Designing an antibody Fv against a Methylomonas STAS protein

Target, the sulfate transporter/antisigma-factor antagonist STAS from Methylomonas: MSFETKIESGILYIKISGRFDFSLHKEFRDASNQFVPDIKKIEVDLSKTDYLDSSALGMLLILRDKAAGNKDAVVIKGATADVKKILQIANFDKLFTVS

Starting Fv: VH: EVQLQQSGPELEKPGASVKISCMASGYTFTRFNMNWVKQSNGKSLEWIGNINLDNGYTRYNQKFKDKATLTVDKSSSTAYMQLKSLTSEDSAVYYCARERVKSVNLGVMDYWGQGTSVTVSS VL: DIVMTQSPATLSVTPGDRVSLSCRASQSVLSFLHWYQQKSHESPRLLIKYASESVIPSRFSGSGSGSDFTLSINSVEPEDVGVYYCQNGLGFLFTFGSGTKLEIK

In silico complex, binder last:
């Protein structure tokens, strides 16, 4: 399990490997607090994420609220087919840019 | 056949502790989370928390964080919930309820134990 | 906390009736809403997950998304007597509705 962040060219990158669950609550909150006026976009890379729970989805929704509901400011990318299916059921493309 | 066999009824005094067991059989124990649910007055359901039966990670409802402790013994395929500092408000039926671990886990409790009645005398 | 409100509290019906049970969330739970049946002296049993996905082929169907959800029974039978609960599956806390008691007559 790993949680990586970087800021590059006005974009906050978050990459989550392994489990995305409540154990990452502090790390996710700290990363989301780096969303200051200089940051135009956040990319959440789930390509190495193999487990999510309900708290992970809650954390993503909190992140959207910090972006003032601008779905184009938060990009969720790289999700597996199983994860994408759940995101589609939830109409996440109405809340985020999902790639 | 899937079974979740819970320990028998408990009658306790205020201030005591009780430990409820939930023994699983008929399936691969470590592929599941175990949820615990309180049913008050024969109707009201409250989620207490859950535990991953493979790695022991726990999640708690904040209301129960200082009341309940969830543990697991993988060798006996048994999950436990301990309730401490009992009061009459802890009198209820307590269920274990399994949840299959998948890529996305959203509290789907697909099989429930028979329940354990806890009565705390006033 | 997301409050789940179920109505009616009690629903009295005749066998063969088509009935609908309502569950409303205080804020959107997307489609992450599950339905359970609890018969007298039994533990709850999962009927529907993710708002509309039936666990076992049955007379029960689920619909809705966001904050308003419905459990439908297309032809009630005496064995359907019991209490029906909805459960939120989103966020940090799973919450249950107060239940709808289904009875015959």
């Amino acid at each position: 399990m790993s949680f990586e962040t970087k800021i590059e060219s006005g974009i906050l990158y978050i990459k989550i490997s392994g489990r995305f669950d409540f154990s990452l609550h502090k790390e996710f909150r700290d990363a989301s607090n780096q969303f200051v006026p200089d940051i135009k976009k956040i990319e959440v890379d789930l390509s190495k994420t193999d487990y999510l729970d309900s708290s992970a989805l809650g954390m993503l929704l909190i992140l959207r609220d910090k972006a003032a509901g601008n779905k184009d400011a938060v990009v969720i990318k790289g999700a597996t087919a199983d994860v994408k299916k759940i995101l589609q059921i939830a109409n996440f493309d109405k809340l985020f840019t999902v790639s | 056949e899937v079974q979740l066999q819970q320990s028998g009824p408990e009658l306790e005094k205020p201030g005591a502790s009780v430990k409820i067991s939930c023994m699983a059989s008929g399936y691969t124990f470590t592929r599941f989370n175990m949820n615990w649910v309180k049913q008050s007055n024969g109707k009201s359901l409250e989620w207490i928390g859950n535990i991953n039966l493979d790695n022991g990670y726990t999640r708690y409802n904040q209301k129960f964080k200082d009341k309940a402790t969830l543990t697991v013994d993988k060798s006996s395929s048994t999950a436990y919930m301990q309730l401490k500092s009992l009061t009459s408000e802890d009198s209820a039926v307590y269920y274990c309820a399994r949840e299959r671990v998948k890529s996305v886990n959203l509290g789907v409790m697909d099989y429930w134990g028979q329940g354990t009645s806890v009565t705390v005398s006033s | 906390d997301i409050v789940m409100t179920q109505s009616p509290a009690t629903l009295s019906v005749t066998p063969g009736d088509r009935v609908s049970l309502s569950c409303r969330a205080s804020q959107s739970v997307l489609s992450f809403l599950h339905w359970y049946q609890q018969k007298s002296h039994e533990s709850p049993r999962l009927l529907i997950k993710y708002a509309s996905e039936s666990v076992i082929p049955s007379r029960f169907s689920g619909s809705g998304s966001g904050s308003d959800f419905t459990l439908s029974i297309n032809s009630v039978e005496p064995e359907d007597v019991g209490v029906y609960y909805c459960q939120n599956g989103l966020g940090f806390l799973f919450t249950f509705g107060s239940g709808t008691k289904l009875e015959i007559k």

Binder residues carry H: for the heavy chain or L: for the light, numbered sequentially along each chain, and target residues have no prefix. The site includes a hydrophobic helical surface (L57, M59, L61, I62, I86, I89), the polar stretch D53 to S55, and loop residues R19, F22 and Y51. All structures and outcomes here are computed predictions, with no experiment to confirm them. Each candidate is compared with the current lead, initially the starting Fv.

1. What happens with L:F32R and L:G91L together? L:F32 rests against L57, I86 and A90, while L:G91 forms backbone hydrogen bonds with S54 and S55. Result: The candidate ranks far worse, and its placement on the target is uncertain. A charge on a hydrophobic patch or crowding at the glycine could each be responsible.

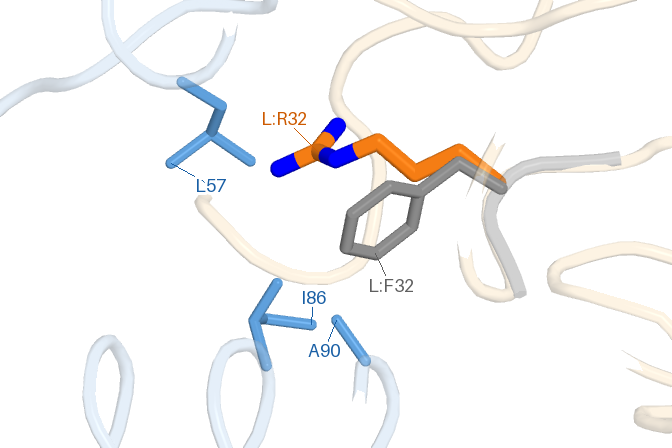
L:F32R overlaid on the earlier pose near L57, I86 and A90, with the old side chain gray, the new one orange and target residues blue. Only one of the repeated predictions is pictured each time, with dashes for its possible hydrogen bonds; a bond that most other predictions lack is treated as absent in the text.

2. What does H:L106F do in CDR-H3, where the leucine contacts S54 and L57? Result: It comes out far behind in the prediction, with no reliable binding arrangement. The rigid ring is probably too bulky for this space.

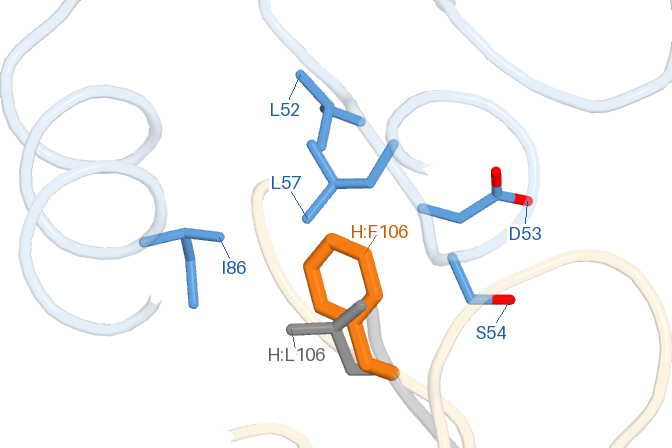
H:L106F beside L52, D53, S54, L57 and I86.

3. How do H:N33Y and L:G91P fare? H:N33 only grazes Y51, and L:G91 hydrogen-bonds to S54 and S55. Result: The pair underperforms badly in silico and has no well-defined position. Proline lacks a backbone NH and may disrupt those bonds, though the tyrosine could also contribute.

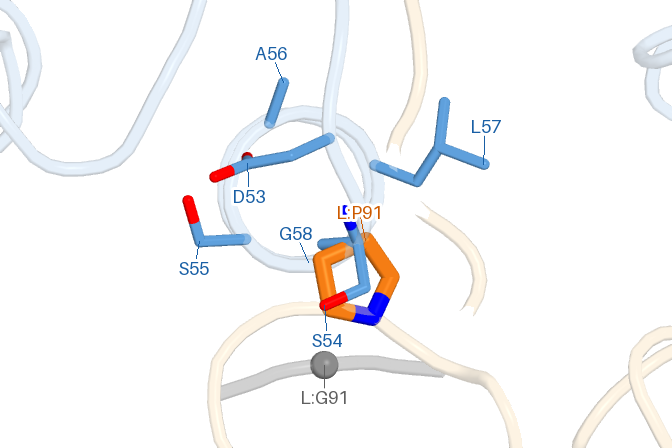
L:G91P overlaid on the earlier pose, alongside target residues D53 through G58.

4. Does L:L93V matter, given that this CDR-L3 leucine has no consistent target contact? Result: It ranks better and becomes the current lead. The valine has no consistent contact either, so the contacts do not explain the gain.

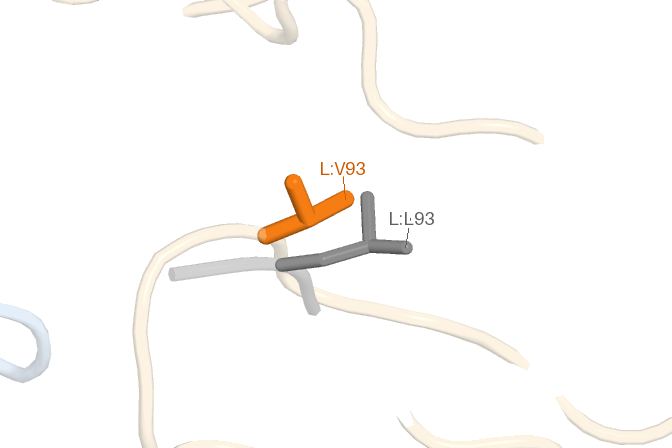
L:L93V, with no target residue near enough to draw.

5. What comes of H:L106W, at a leucine that now lies against S54? Result: It is expected to hurt greatly, and the complex cannot be modelled with confidence. As with phenylalanine, an aromatic ring seems to need more room than is available.

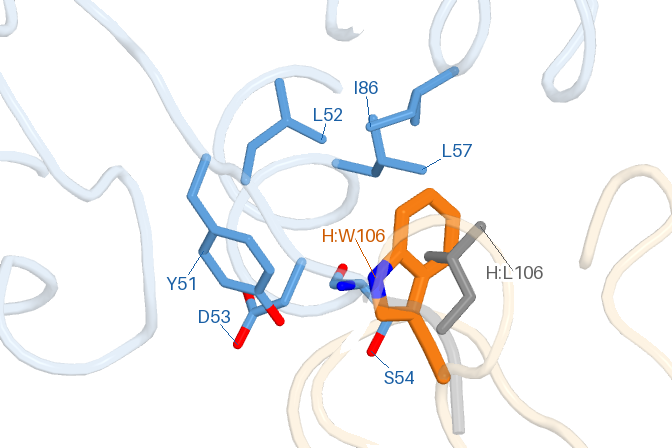
H:L106W among Y51, L52, D53, S54, L57 and I86.

6. How does L:F92L compare, when the phenylalanine nestles among F22, H25, S55, M59 and I62? Result: This single mutation ranks far worse and leaves the docking uncertain. Leucine is also hydrophobic, so the pocket probably depends on the ring's size and flat shape.

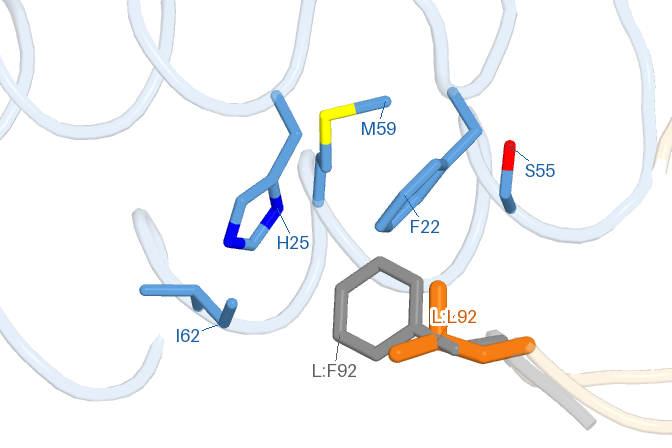
L:F92L with F22, H25, S55, M59 and I62.

7. What about H:V101I with L:G91L? H:V101 touches Y51, and L:G91 pairs with the backbone of S54 and S55. Result: The candidate falls far behind in the prediction, without a dependable placement. Both candidates containing L:G91L fare badly, which casts suspicion on it, but neither tests it alone.

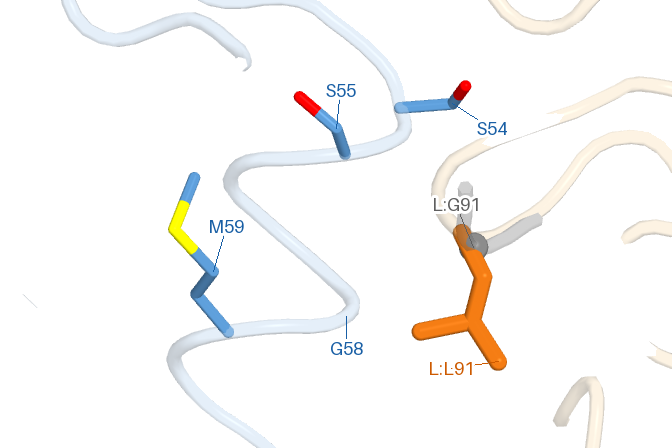
L:G91L near S54, S55, G58 and M59.

8. What follows from H:N52Y and H:V104D? H:N52 just brushes R19, while H:V104 lies against L52, V83 and I86. Result: The pair outperforms the current lead in silico, and both mutations are kept. H:Y52 rests on R19, and H:D104 forms a salt bridge with K85 despite the like charge of nearby D82. H:S103 and H:N105 give up their backbone pairing with L52, and H:N105 leaves Y51, while H:S103 gains contact with D82 and I86, and H:Y57 with F22. Either the ring against arginine or the new charge pair could account for the gain.

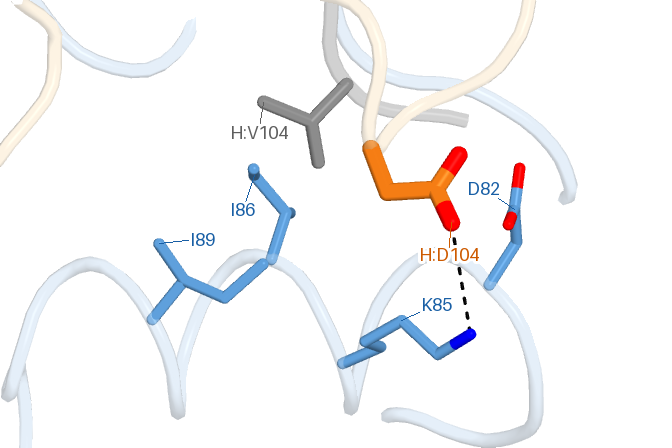
H:V104D near D82, K85, I86 and I89, with the old binder overlaid on the new pose.

9. What is the effect of H:D104N, which neutralizes the aspartate that pairs with K85 and sits near D82? Result: It ranks worse, so aspartate stays. The asparagine only skims I86 and I89, while L:F92 adds a contact with G58. Attraction to K85 apparently outweighs any repulsion from D82.

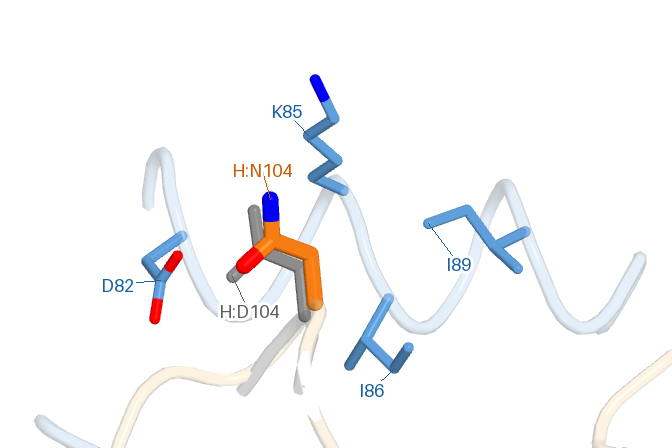
H:D104N with D82, K85, I86 and I89.

10. How does the Fv respond to H:S103N and L:G91N? H:S103 hydrogen-bonds to L52 and D82 and touches I86, and L:G91 bonds to S54 and S55. Result: The mutations are expected to hurt severely, and no clear binding mode emerges. Both enlarge a small residue close to the target backbone, so crowding is plausible at either.

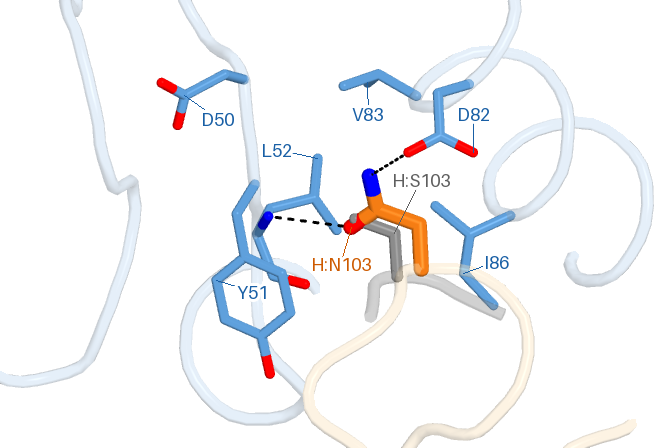
H:S103N near D50, Y51, L52, D82, V83 and I86.

11. What do H:Y57N, H:T58S, H:K102E and H:L106V do together? H:Y57 contacts F22 and S23, H:T58 has no regular partner, H:K102 forms a salt bridge with D82, and H:L106 meets L52, D53, L57 and I86. Result: The candidate comes out ahead in the prediction, and all four mutations carry forward. H:V106 fits against Y51, D53, S54 and I86, whereas H:N57, H:S58 and H:E102 only brush S23, F22 and Y51, respectively. H:N33 gains a hydrogen bond to R19, and H:R59 reaches S55. A better fit for valine may offset the lost salt bridge, but this candidate cannot assign the credit.

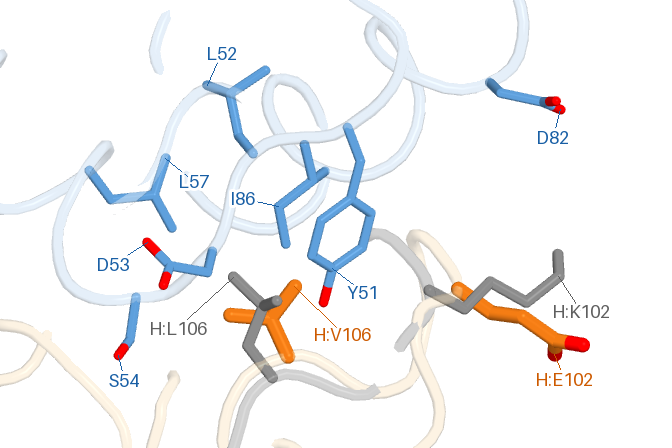
H:L106V and H:K102E with Y51 through S54, L57, D82 and I86.

12. Where does L:S31D rank, given that the serine hydrogen-bonds to the backbone of I89? Result: It ranks far worse. The aspartate bonds to S54 instead, suggesting a shifted binding position. A likely cause is that a carboxylate cannot donate a hydrogen bond to a backbone carbonyl as a hydroxyl can.

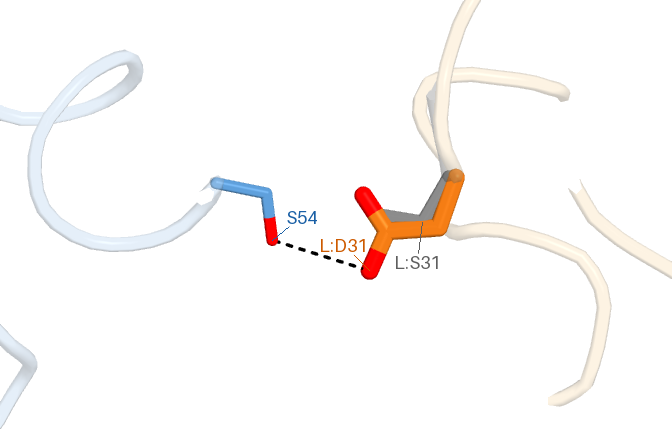
L:S31D and S54, with the old binder overlaid on the new pose.

13. How does the combination of H:Y52W, L:Y50E, L:L90Y and L:G91T perform? H:Y52 touches R19, L:Y50 touches I89, L:L90 meets L57 and L61, and L:G91 bonds to S54 and S55. Result: It underperforms by a wide margin in silico, with its docking unresolved. Added bulk in CDR-L3 or a charge beside I89 may be at fault, though the effects cannot be separated.

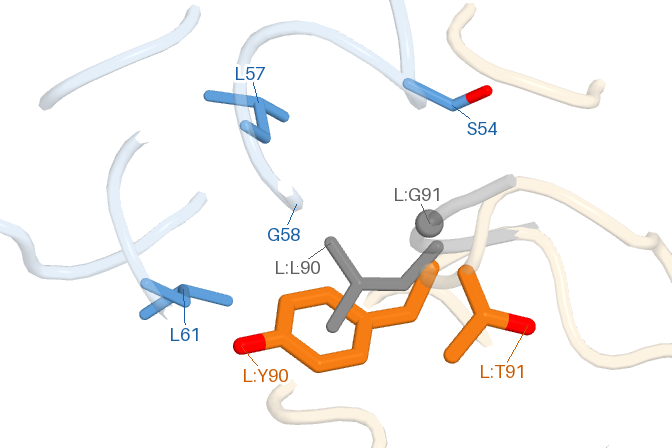
L:L90Y and L:G91T overlaid on the earlier pose, near S54, L57, G58 and L61.

14. What if H:Y52L, H:V101T, L:F32H and L:Y50N come together? H:Y52 contacts R19, H:V101 contacts Y51, L:F32 covers L57, I86, I89 and A90, and L:Y50 leans on I89. Result: The candidate lands far behind in the prediction and cannot be placed reliably. Three of the mutations put more polar groups against hydrophobic surfaces, which may contribute to the loss.

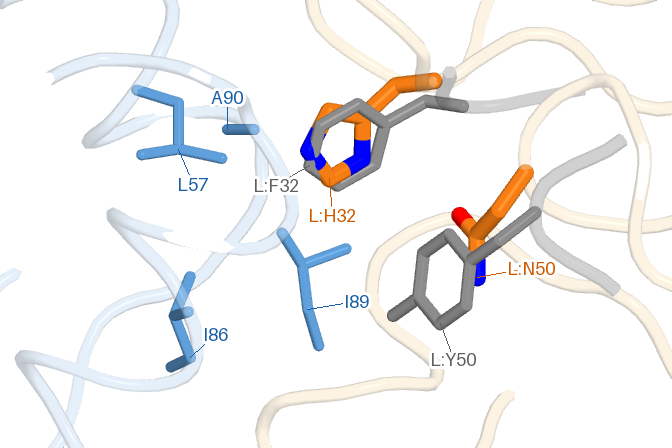
L:F32H and L:Y50N beside L57, I86, I89 and A90.

15. What does the reversal H:V106L show, with valine touching Y51, D53, S54 and I86? Result: It ranks worse, and valine stays. Leucine trades Y51 and S54 for L57, and the bond from H:N33 to R19 disappears. This isolates a benefit of valine and, with the aromatic variants, suggests that the space suits a compact side chain.

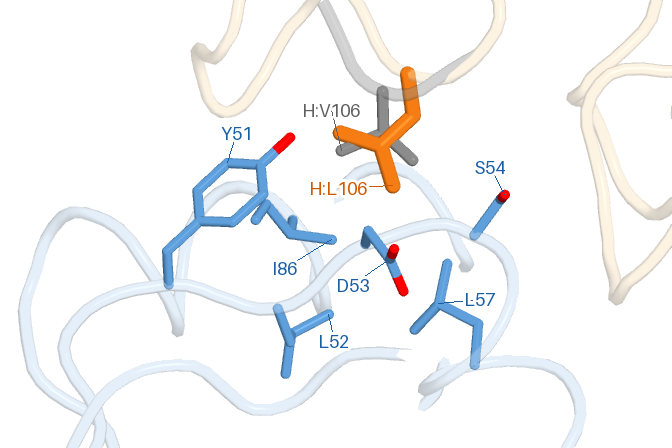
H:V106L among Y51, L52, D53, S54, L57 and I86.

16. How do H:S103K, H:V106F, L:G91S and L:F92L fare as a set? H:S103 bonds to the D82 backbone and touches K85 and I86, and H:V106 meets Y51, D53, S54 and I86. L:G91 pairs with S54 and S55, and L:F92 fills the pocket around F22 and M59. Result: The set is expected to hurt greatly and yields no trustworthy complex. Phenylalanine at H:106 and leucine at L:92 each do badly alone, so little can be inferred about the other two mutations.

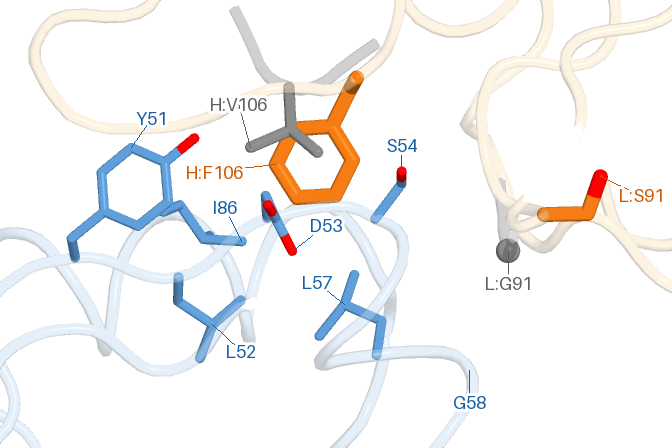
H:V106F and L:G91S with Y51 through S54, L57, G58 and I86.

17. Does H:F32L make a difference, at a CDR-H1 residue with no lasting target contact? Result: It outperforms the current lead in silico and is carried forward. The leucine likewise has no stable partner on the target, leaving the improvement unexplained by contacts.

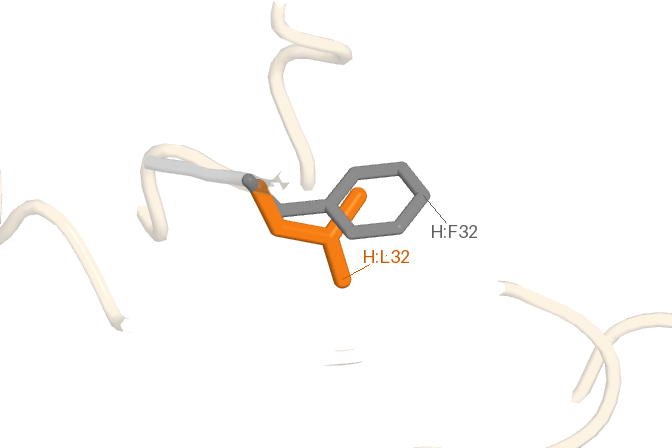
H:F32L, with no target residue within drawing range.

18. What happens with H:Y52R, where the tyrosine lies against R19? Result: The candidate ranks far worse. The arginine still touches R19, but H:N33 loses its hydrogen bond to that residue, and H:S103 no longer rests against D82. Repulsion between the two positive charges is the likely reason.

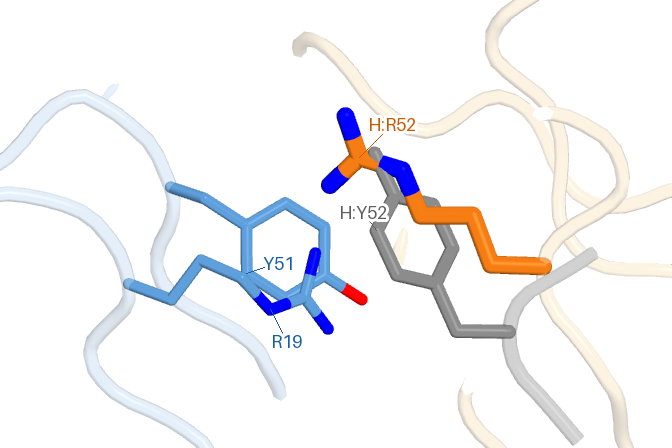
H:Y52R beside R19 and Y51.

The best design overall is candidate 17, which ranks far better than the starting Fv and has a confidently predicted interface. It carries H:F32L, H:N52Y, H:Y57N, H:T58S, H:K102E, H:V104D, H:L106V and L:L93V.

Final Fv: VH: EVQLQQSGPELEKPGASVKISCMASGYTFTRLNMNWVKQSNGKSLEWIGNIYLDNGNSRYNQKFKDKATLTVDKSSSTAYMQLKSLTSEDSAVYYCARERVESDNVGVMDYWGQGTSVTVSS VL: DIVMTQSPATLSVTPGDRVSLSCRASQSVLSFLHWYQQKSHESPRLLIKYASESVIPSRFSGSGSGSDFTLSINSVEPEDVGVYYCQNGLGFVFTFGSGTKLEIK

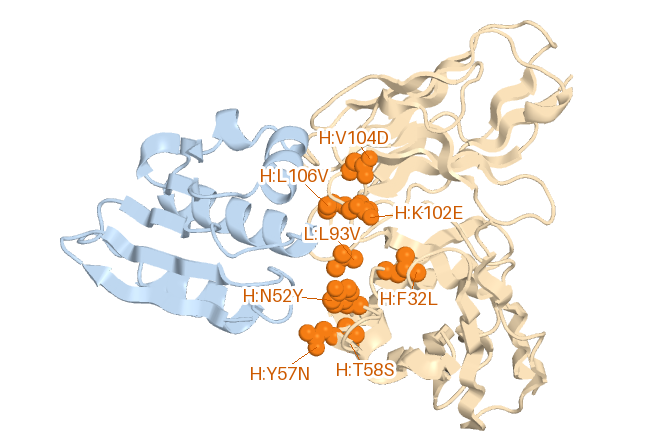
The whole final complex, with the target pale blue, the binder pale orange and side chains that differ from the start as orange spheres.

What does this target want from a binder? On the light chain, the predictions favor an aromatic L:F92 in the pocket of F22, H25, M59 and I62, and a hydrogen-bond donor, L:S31, at the I89 backbone. Single mutations support both. They also appear to favor glycine at L:91 against S54 and S55, and hydrophobic cover from L:F32, L:Y50 and L:L90 over L57, L61 and I89, although these positions change only in combinations.

On the heavy chain, the predictions favor a compact valine at H:106 and tyrosine over arginine at H:52, facing R19. Aspartate ranks above asparagine at H:104, though its salt bridge with K85 is not among the final contacts. H:N33 bonding to R19, H:R59 pairing with D53, H:V101 on Y51 and H:S103 against D82, K85 and I86 also support the modelled interface, but none is tested alone. Positions without direct contacts deserve attention too, since L:L93V and H:F32L are each expected to help.

The predictions argue against aromatic bulk at H:106, positive charge at H:52, aspartate at L:31 and leucine at L:92. Replacing L:G91 also looks risky, as every candidate that does so ranks far worse.